User: How can a binder cover a patch of exposed hydrophobic side chains while also satisfying the positive and negative charges beside them? That is the problem at this site on a polymerase nucleotidyl transferase domain-containing protein from an Anaerolineae bacterium.

Target: MARLTLLELIAEVQAFLRRLGATEAILFGSRARGEELLNSDVDLVIISPNFAGRTFPERLRLLQEQWTLPLFLEGLPYTPEEIEELRHSRGIVARALEEGIHIHCGCVYGEQIVRALRPEELP

Starting nanobody: QVQLQESGGGLVQAGGSLRLSCAVSGSSISDSNFDWYRQAPGKQRELVASLNSDDYTYYADSVKGRFTITRDNAKNTVYLQMNSLKPEDTAVYYCHALIPTRDSDRPYKTYWGQGTQVTVSS

Folding the sequences together gives this model.
Amino acid sequence: MARLTLLELIAEVQAFLRRLGATEAILFGSRARGEELLNSDVDLVIISPNFAGRTFPERLRLLQEQWTLPLFLEGLPYTPEEIEELRHSRGIVARALEEGIHIHCGCVYGEQIVRALRPEELP
Amino acid sequence: QVQLQESGGGLVQAGGSLRLSCAVSGSSISDSNFDWYRQAPGKQRELVASLNSDDYTYYADSVKGRFTITRDNAKNTVYLQMNSLKPEDTAVYYCHALIPTRDSDRPYKTYWGQGTQVTVSS
Repeated sequence: MARLTLLELIAEVQAFLRRLGATEAILFGSRARGEELLNSDVDLVIISPNFAGRTFPERLRLLQEQWTLPLFLEGLPYTPEEIEELRHSRGIVARALEEGIHIHCGCVYGEQIVRALRPEELP
Repeated sequence: QVQLQESGGGLVQAGGSLRLSCAVSGSSISDSNFDWYRQAPGKQRELVASLNSDDYTYYADSVKGRFTITRDNAKNTVYLQMNSLKPEDTAVYYCHALIPTRDSDRPYKTYWGQGTQVTVSS
């Protein structure tokens, strides 16, 4: 794939979230700022309650199993509870939450993970 | 700067063996987790084997009993011994490291090697 637009990347991230069973991601870094090189990594914070009880390496492996783009994923997989603690820190996650692009899969967690967006739910 | 350098790939006959190496520079490997992934043309990248910092291992069902992941901390190198190779093992093999950081909200940083080609002829 020679080049992805931001909108194409967002759509691929939404599909990734559905396969993973996660509801939200925050795109940050160069691709969120429009400063990316052709081969720049994709930087994502991924939020799911399903990460609870899993170690960070286990979570990273779950991301890699579902990631299909030829670009490398630099993922930060956290539970909603962990995000609320990190939101008030001075770290990379807090900055991503403030400055990044928030991507929602269009699914309501705990109801139907694979539910497709209705046309009126699209921008 | 952390860098991963794979080597040991090549052409081998079915039933043969290869040992892949992943030499790590810029960090000690003793507290790190490592994976080997592979990707065949037109297929998704798949996890083949994992080695945790406590030496616990995982293998994909397709390679169990044939592949062994090990490490040598003195040489700062991770290995994948591949025995009883089959044509379906043909792929580019990637070393993947999860190296601890001191940053509480990025407890591991990931690194990839450039890959090494393994081709198994029938």

Expert: Burying nonpolar surface is generally favorable, but burying a charge without a partner is costly. All structures and outcomes here are computed, not measured. Numbering is sequential along each chain, with no antibody scheme, and each trial is compared with the parent, the best design so far.

User: Would K109Y/T110Y likely compromise the binder's hold on the target?

Expert: Yes, the predicted hold weakens greatly. In the parent's CDR3 loop, Thr110 hydrogen-bonds to target Glu74, which Lys109 only grazes. The variant has no reliable pose. Two aromatic rings may crowd this spot, but neither mutation is tested alone.

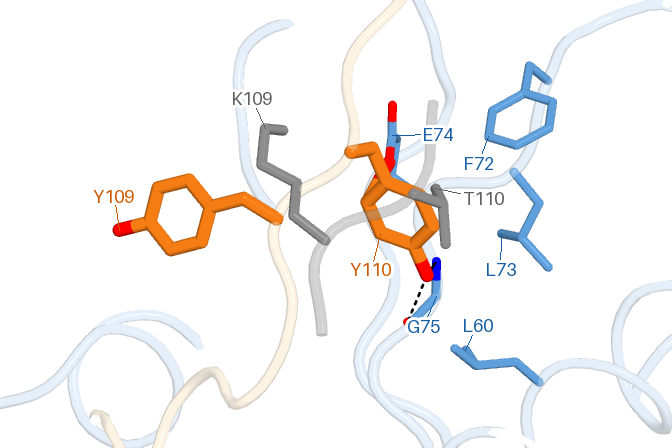
K109Y/T110Y near target Leu60, Phe72 and Glu74, with old side chains gray, new ones orange and target residues blue. Each close-up shows one of several predicted models, with close polar atoms joined by dashes; only those that persist from model to model count as bonds in the text.

User: N52T would impair recognition of the target. True?

Expert: True, predicted recognition suffers. Asn52 in CDR2 hydrogen-bonds to target Arg61. The shorter threonine may not reach, though the variant's placement is uncertain.

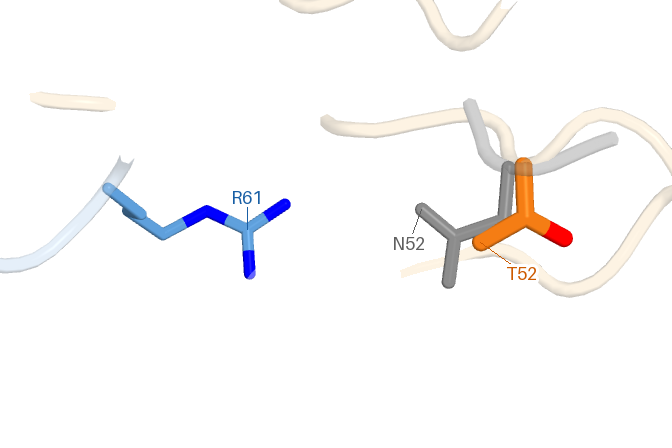
N52T beside target Arg61.

User: Describe the change in predicted affinity from R106S.

Expert: It falls sharply. Arg106 in CDR3 forms a salt bridge with target Glu74 and lies against Leu76 and Ile92. Serine offers neither the charge nor the long aliphatic stem, which may explain why no convincing complex emerges.

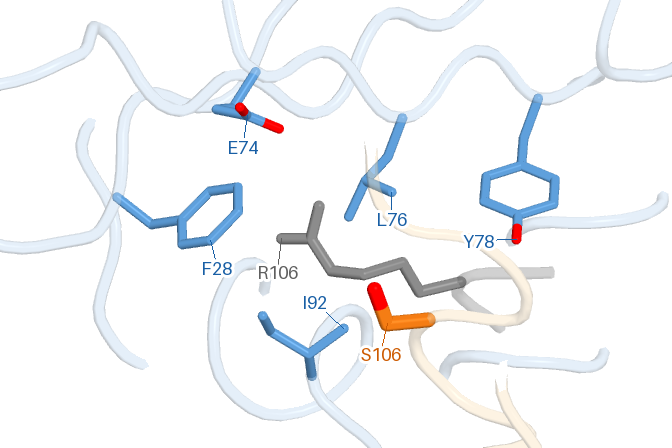
R106S overlaid on the parent's pose, near target Glu74, Leu76 and Ile92.

User: Does L98I improve complementarity at the interface?

Expert: Yes, predicted binding improves greatly, and this becomes the parent. Both side chains at this CDR3 position rest on target Pro57 and Leu60, so the contacts don't explain the gain. Branching nearer the backbone may give a snugger fit.

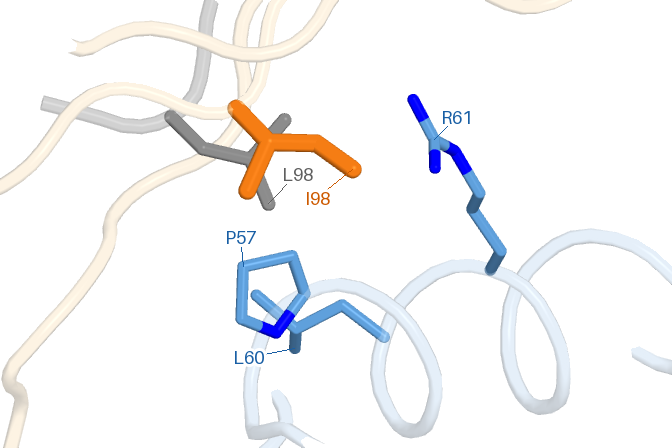
L98I beside target Pro57, Leu60 and Arg61.

User: Would D35S/R106T/P107G make a stronger or weaker binder?

Expert: Much weaker, by prediction, with no dependable pose. The mutations remove salt bridges from CDR1's Asp35 to target Arg61 and from binder Arg106 to target Glu74, along with the Pro107 ring that meets target Phe56. Glycine may also loosen CDR3, but the effects can't be separated.

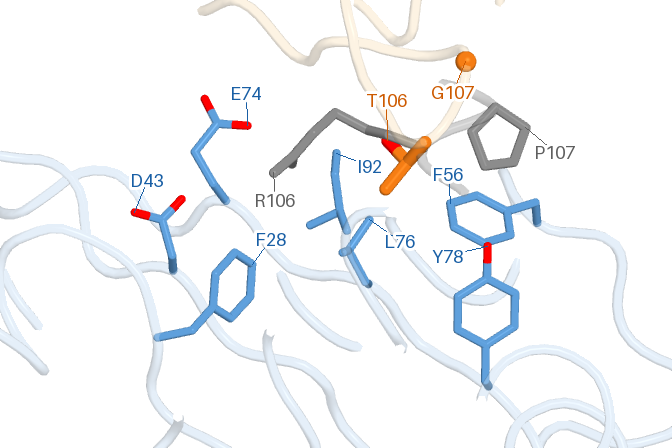
R106T/P107G overlaid on the parent's pose, near target Phe56, Glu74 and Leu76.

User: Is the effect of I98V/Y108I on affinity positive, negative or null?

Expert: Strongly negative in the prediction. In the parent, Ile98 sits against target Pro57 and Leu60, and CDR3's Tyr108 against target Phe56 and Pro57. The variant can't be placed reliably; perhaps the smaller side chains underfill this hydrophobic patch.

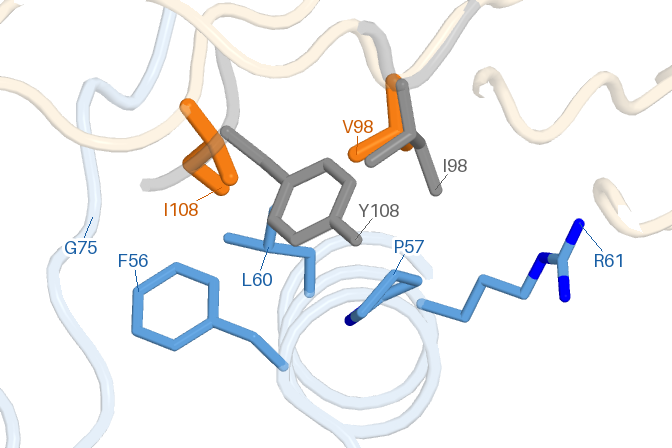
I98V/Y108I overlaid on the parent's pose, near target Phe56, Pro57 and Leu60.

User: Would N33E/R102D/K109R likely loosen the binder's hold?

Expert: Unlikely; the predicted hold tightens, and all three mutations carry forward. In CDR1, Glu33 keeps asparagine's contact with target Pro57 and adds a salt bridge to Arg61. Binder Arg109 pairs with target Glu74, which lysine only brushed. Position 102 in CDR3 has no lasting contact before or after, and binder Ile98 loses its packing against target Leu60. The new charge pairs plausibly supply the gain, though neither is isolated.

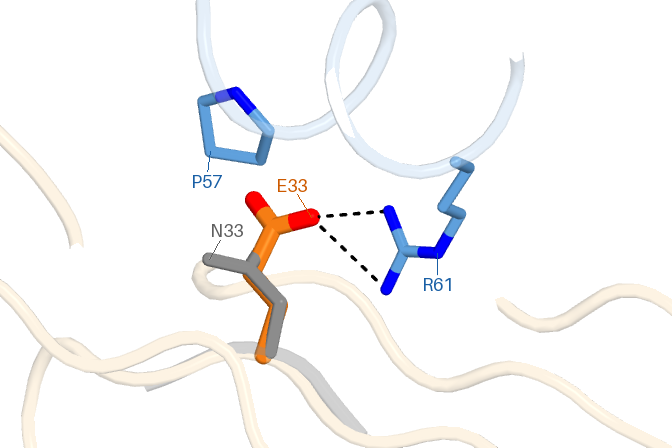
N33E beside target Pro57 and Arg61.

User: S50T/L51Y would impair recognition. True?

Expert: True, modelled recognition declines. Both CDR2 positions only skim target Arg61, before and after, so the contacts leave the loss unexplained.

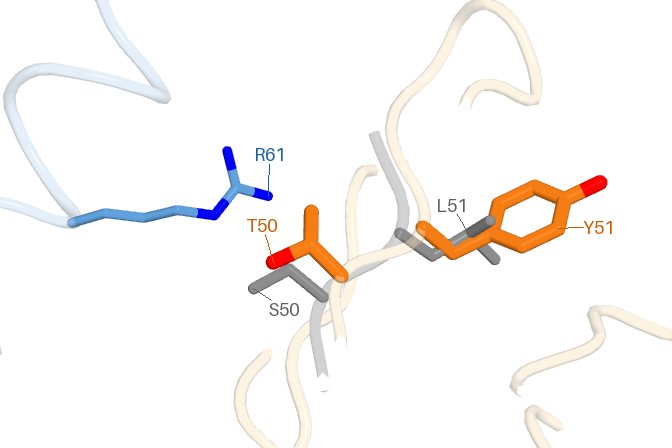
S50T/L51Y near target Arg61.

User: How does predicted affinity change with S104R/T110E?

Expert: It rises, making this the parent. In CDR3, Ser104 scarcely reaches target Tyr78, whereas Arg104 lies against target Leu86. Binder Glu110 keeps the contact that threonine now has with target Leu60 and adds a hydrogen bond to Gln64. Longer reach at either position could account for the improvement.

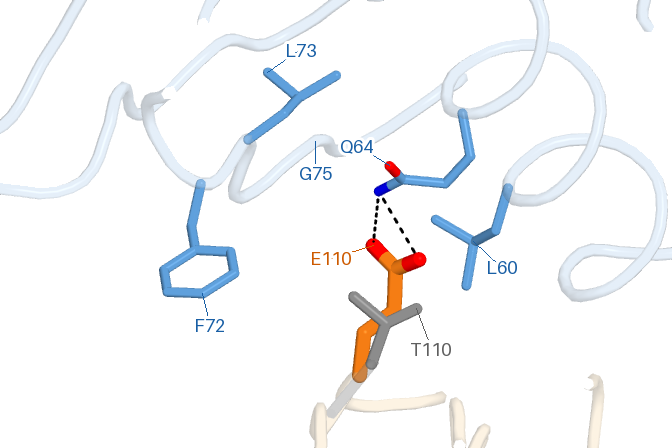
T110E near target Leu60, Gln64 and Phe72.

User: Does L51F improve complementarity?

Expert: No, predicted binding is about the same, so the parent stays. Leucine and phenylalanine alike make only glancing contact with target Arg61.

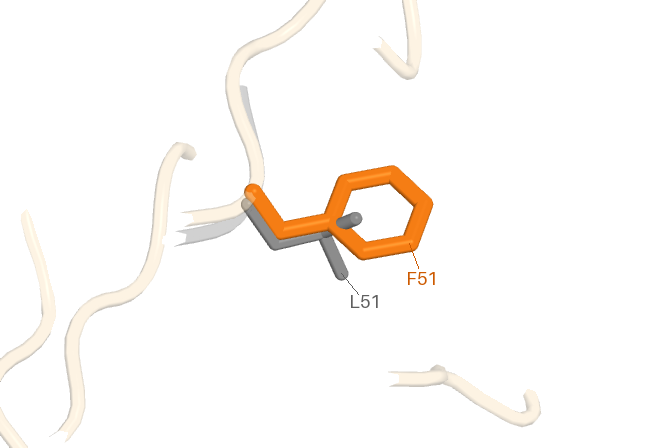
L51F, with no target residue close enough to draw.

User: Would you call the binder stronger or weaker with I98L/R106M/Y108R?

Expert: Far weaker, as modelled, and without a trustworthy pose. The parent's Ile98 now rests on target Pro57 and Arg61, and leucine reverses an earlier gain. Methionine can't keep Arg106's salt bridge to target Glu74, and Arg108 replaces the ring on target Phe56 and Pro57 with a charge. Any of these could contribute.

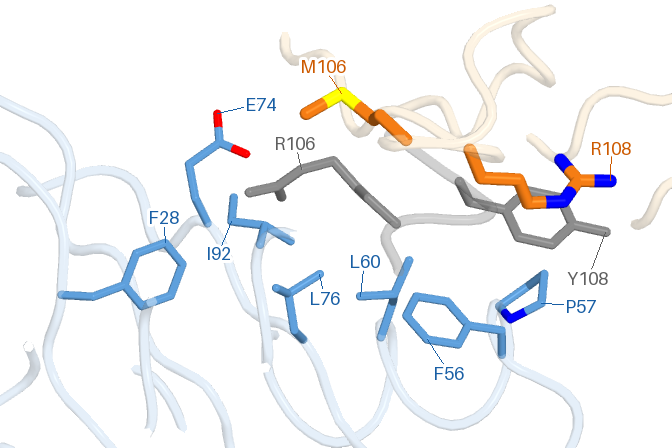
R106M/Y108R overlaid on the parent's pose, near target Phe56, Pro57 and Glu74.

User: Is the effect of I98R/R104T/D105H positive, negative or null?

Expert: The predicted effect is strongly negative. The parent's Asp105, in CDR3, makes a backbone hydrogen bond with target Tyr78, nestles against Gly91, Ile92 and Val93, and hydrogen-bonds to the backbone of the latter two. Histidine may not fit there. Binder Arg98 also brings positive charge toward target Arg61, and Thr104 may fall short of target Leu86. With no reliable pose, these remain inferences.

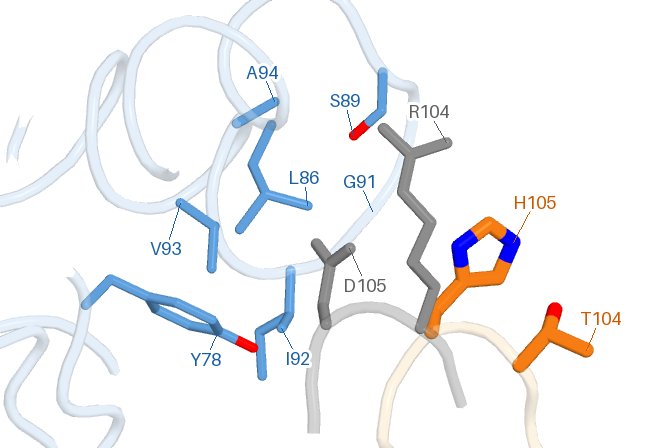
R104T/D105H overlaid on the parent's pose, near target Tyr78, Leu86, Ile92 and Val93.

User: Would F34Y/I98F/R109K likely compromise the hold?

Expert: Yes, severely, in the prediction. Binder Lys109 gives up the salt bridge to target Glu74, and CDR1's position 34 loses its faint touch on target Arg61. Phe98 keeps isoleucine's partners and adds target Leu60, while binder Tyr37 and His96 gain hydrogen bonds to target Gln64. However, binder Asp35, Asp105 and Glu110 lose packing against target Arg61, Ile92 and Leu60, respectively. The interface seems to shift unfavorably despite its new contacts.

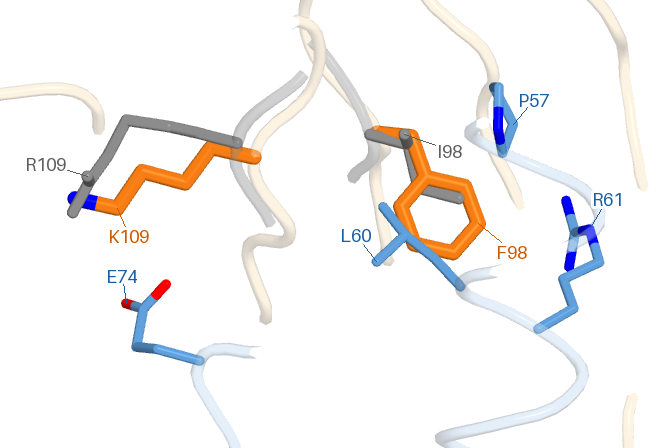
I98F/R109K near target Pro57, Leu60, Arg61 and Glu74.

User: S50G would impair recognition. True?

Expert: Not true; predicted recognition stays about level, and the parent is kept. Binder Ser50 hardly meets target Arg61, so glycine's lack of contact probably costs little.

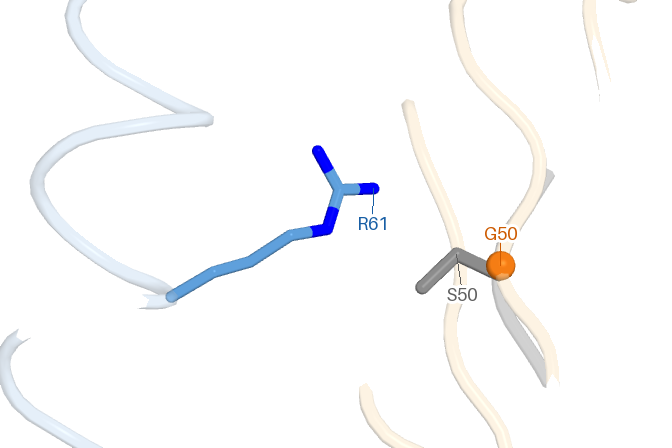
S50G near target Arg61.

User: Describe what F34S/L51R does to predicted affinity.

Expert: It holds roughly steady, and neither mutation is kept. Both binder positions remain at the fringe of target Arg61, which may be why such different chemistry matters so little.

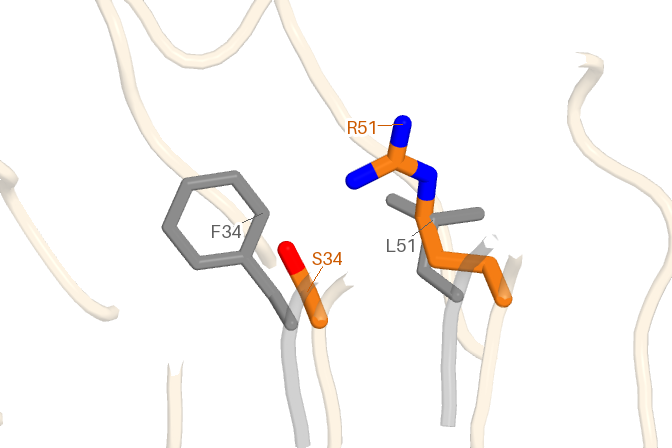
F34S/L51R, with no target residue close enough to draw.

User: Does P107Y improve complementarity with the target?

Expert: No, predicted binding worsens greatly. Binder Pro107 sits against target Phe56, and the variant finds no convincing pose. Tyrosine may be too bulky, or the loop may need proline's backbone restraint.

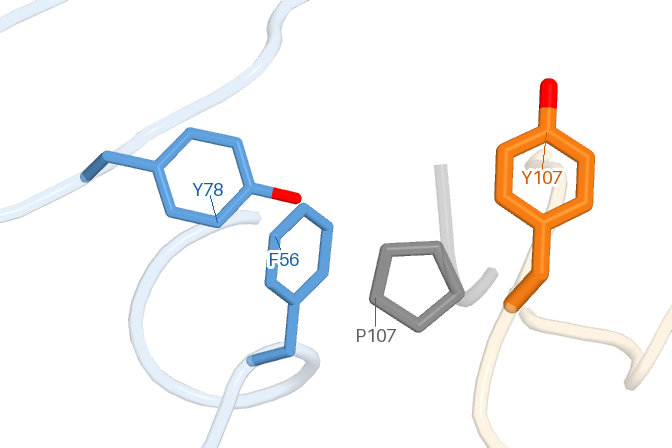
P107Y overlaid on the parent's pose, near target Phe56 and Tyr78.

User: Would R106M/Y108K give a stronger or weaker binder?

Expert: A much weaker one is predicted, with its placement unresolved. Met106 can't form arginine's salt bridge to target Glu74, and Lys108 lacks the ring that covers target Phe56 and Pro57. Either loss could be responsible.

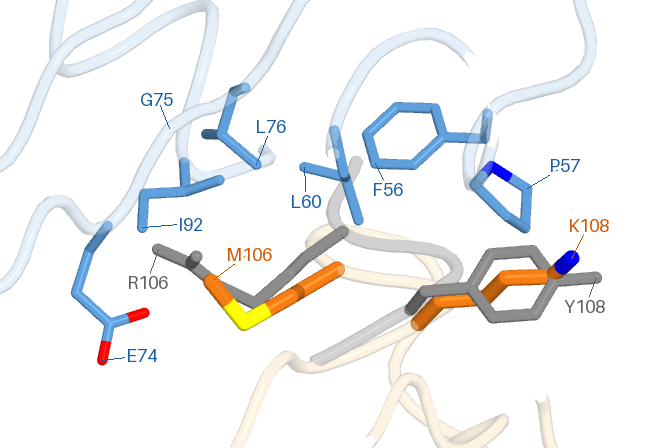
R106M/Y108K overlaid on the parent's pose, near target Phe56, Pro57 and Glu74.

User: Is the effect of D35K on affinity positive, negative or null?

Expert: Strongly negative, as computed. Binder Asp35 forms a salt bridge with target Arg61, whereas lysine puts a like charge beside it, probably causing repulsion. Binder Glu33 loses packing against target Pro57, and Ile98 trades target Arg61 for Leu60. A new hydrogen bond from binder Tyr37 to target Gln64 evidently doesn't compensate.

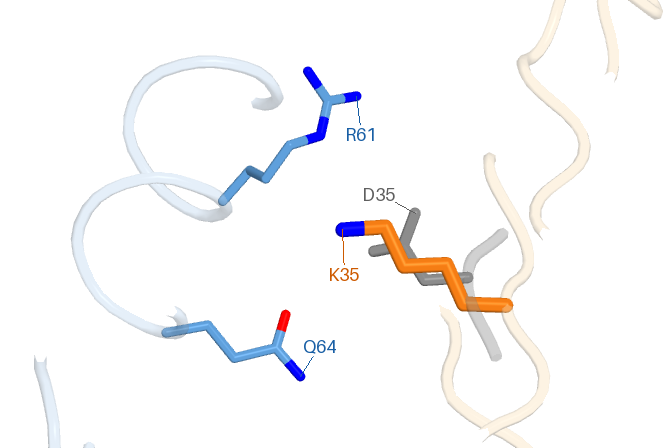
D35K near target Arg61 and Gln64.

User: Which design comes out best overall?

Expert: The one carrying N33E/L98I/R102D/S104R/K109R/T110E. It is predicted to bind far better than the start, with a confidently modelled interface.

Final design: QVQLQESGGGLVQAGGSLRLSCAVSGSSISDSEFDWYRQAPGKQRELVASLNSDDYTYYADSVKGRFTITRDNAKNTVYLQMNSLKPEDTAVYYCHAIIPTDDRDRPYREYWGQGTQVTVSS

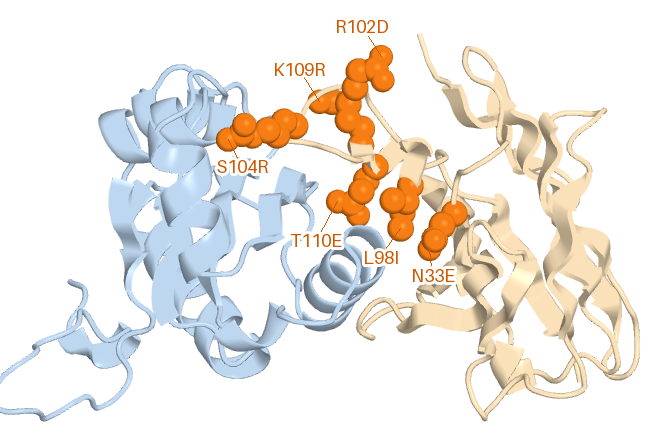
The final complex, with the target pale blue, the binder pale orange and side chains that differ from the start as orange spheres.

User: What does this target want from a binder?

Expert: The predictions favor matched charges around closely fitted hydrophobic contacts. Acidic Glu33 and Asp35 pair with target Arg61, while Arg106 and Arg109 pair with target Glu74. Branched Ile98, rigid Pro107 and aromatic Tyr108 cover the target's Phe56 and Pro57 patch, and small, polar Asp105 engages the target backbone at Ile92 and Val93.

Long side chains appear useful at binder positions 104 and 110, reaching target Leu86 and Gln64. From the framework, Arg45 hydrogen-bonds to target Gln64, and Trp112 lies against target Gln64 and Phe72. Single mutations support the binder's Asp35, Asn52, Ile98, Arg106 and Pro107; the other preferences rest on combined mutations or contacts alone.

The predictions argue against a positive charge at binder position 35, against replacing Asn52, Arg106 or Pro107, and probably against changing the shape of Ile98, Asp105 or Tyr108. The mutations tried at the marginal positions 34, 50 and 51 bring no predicted gain.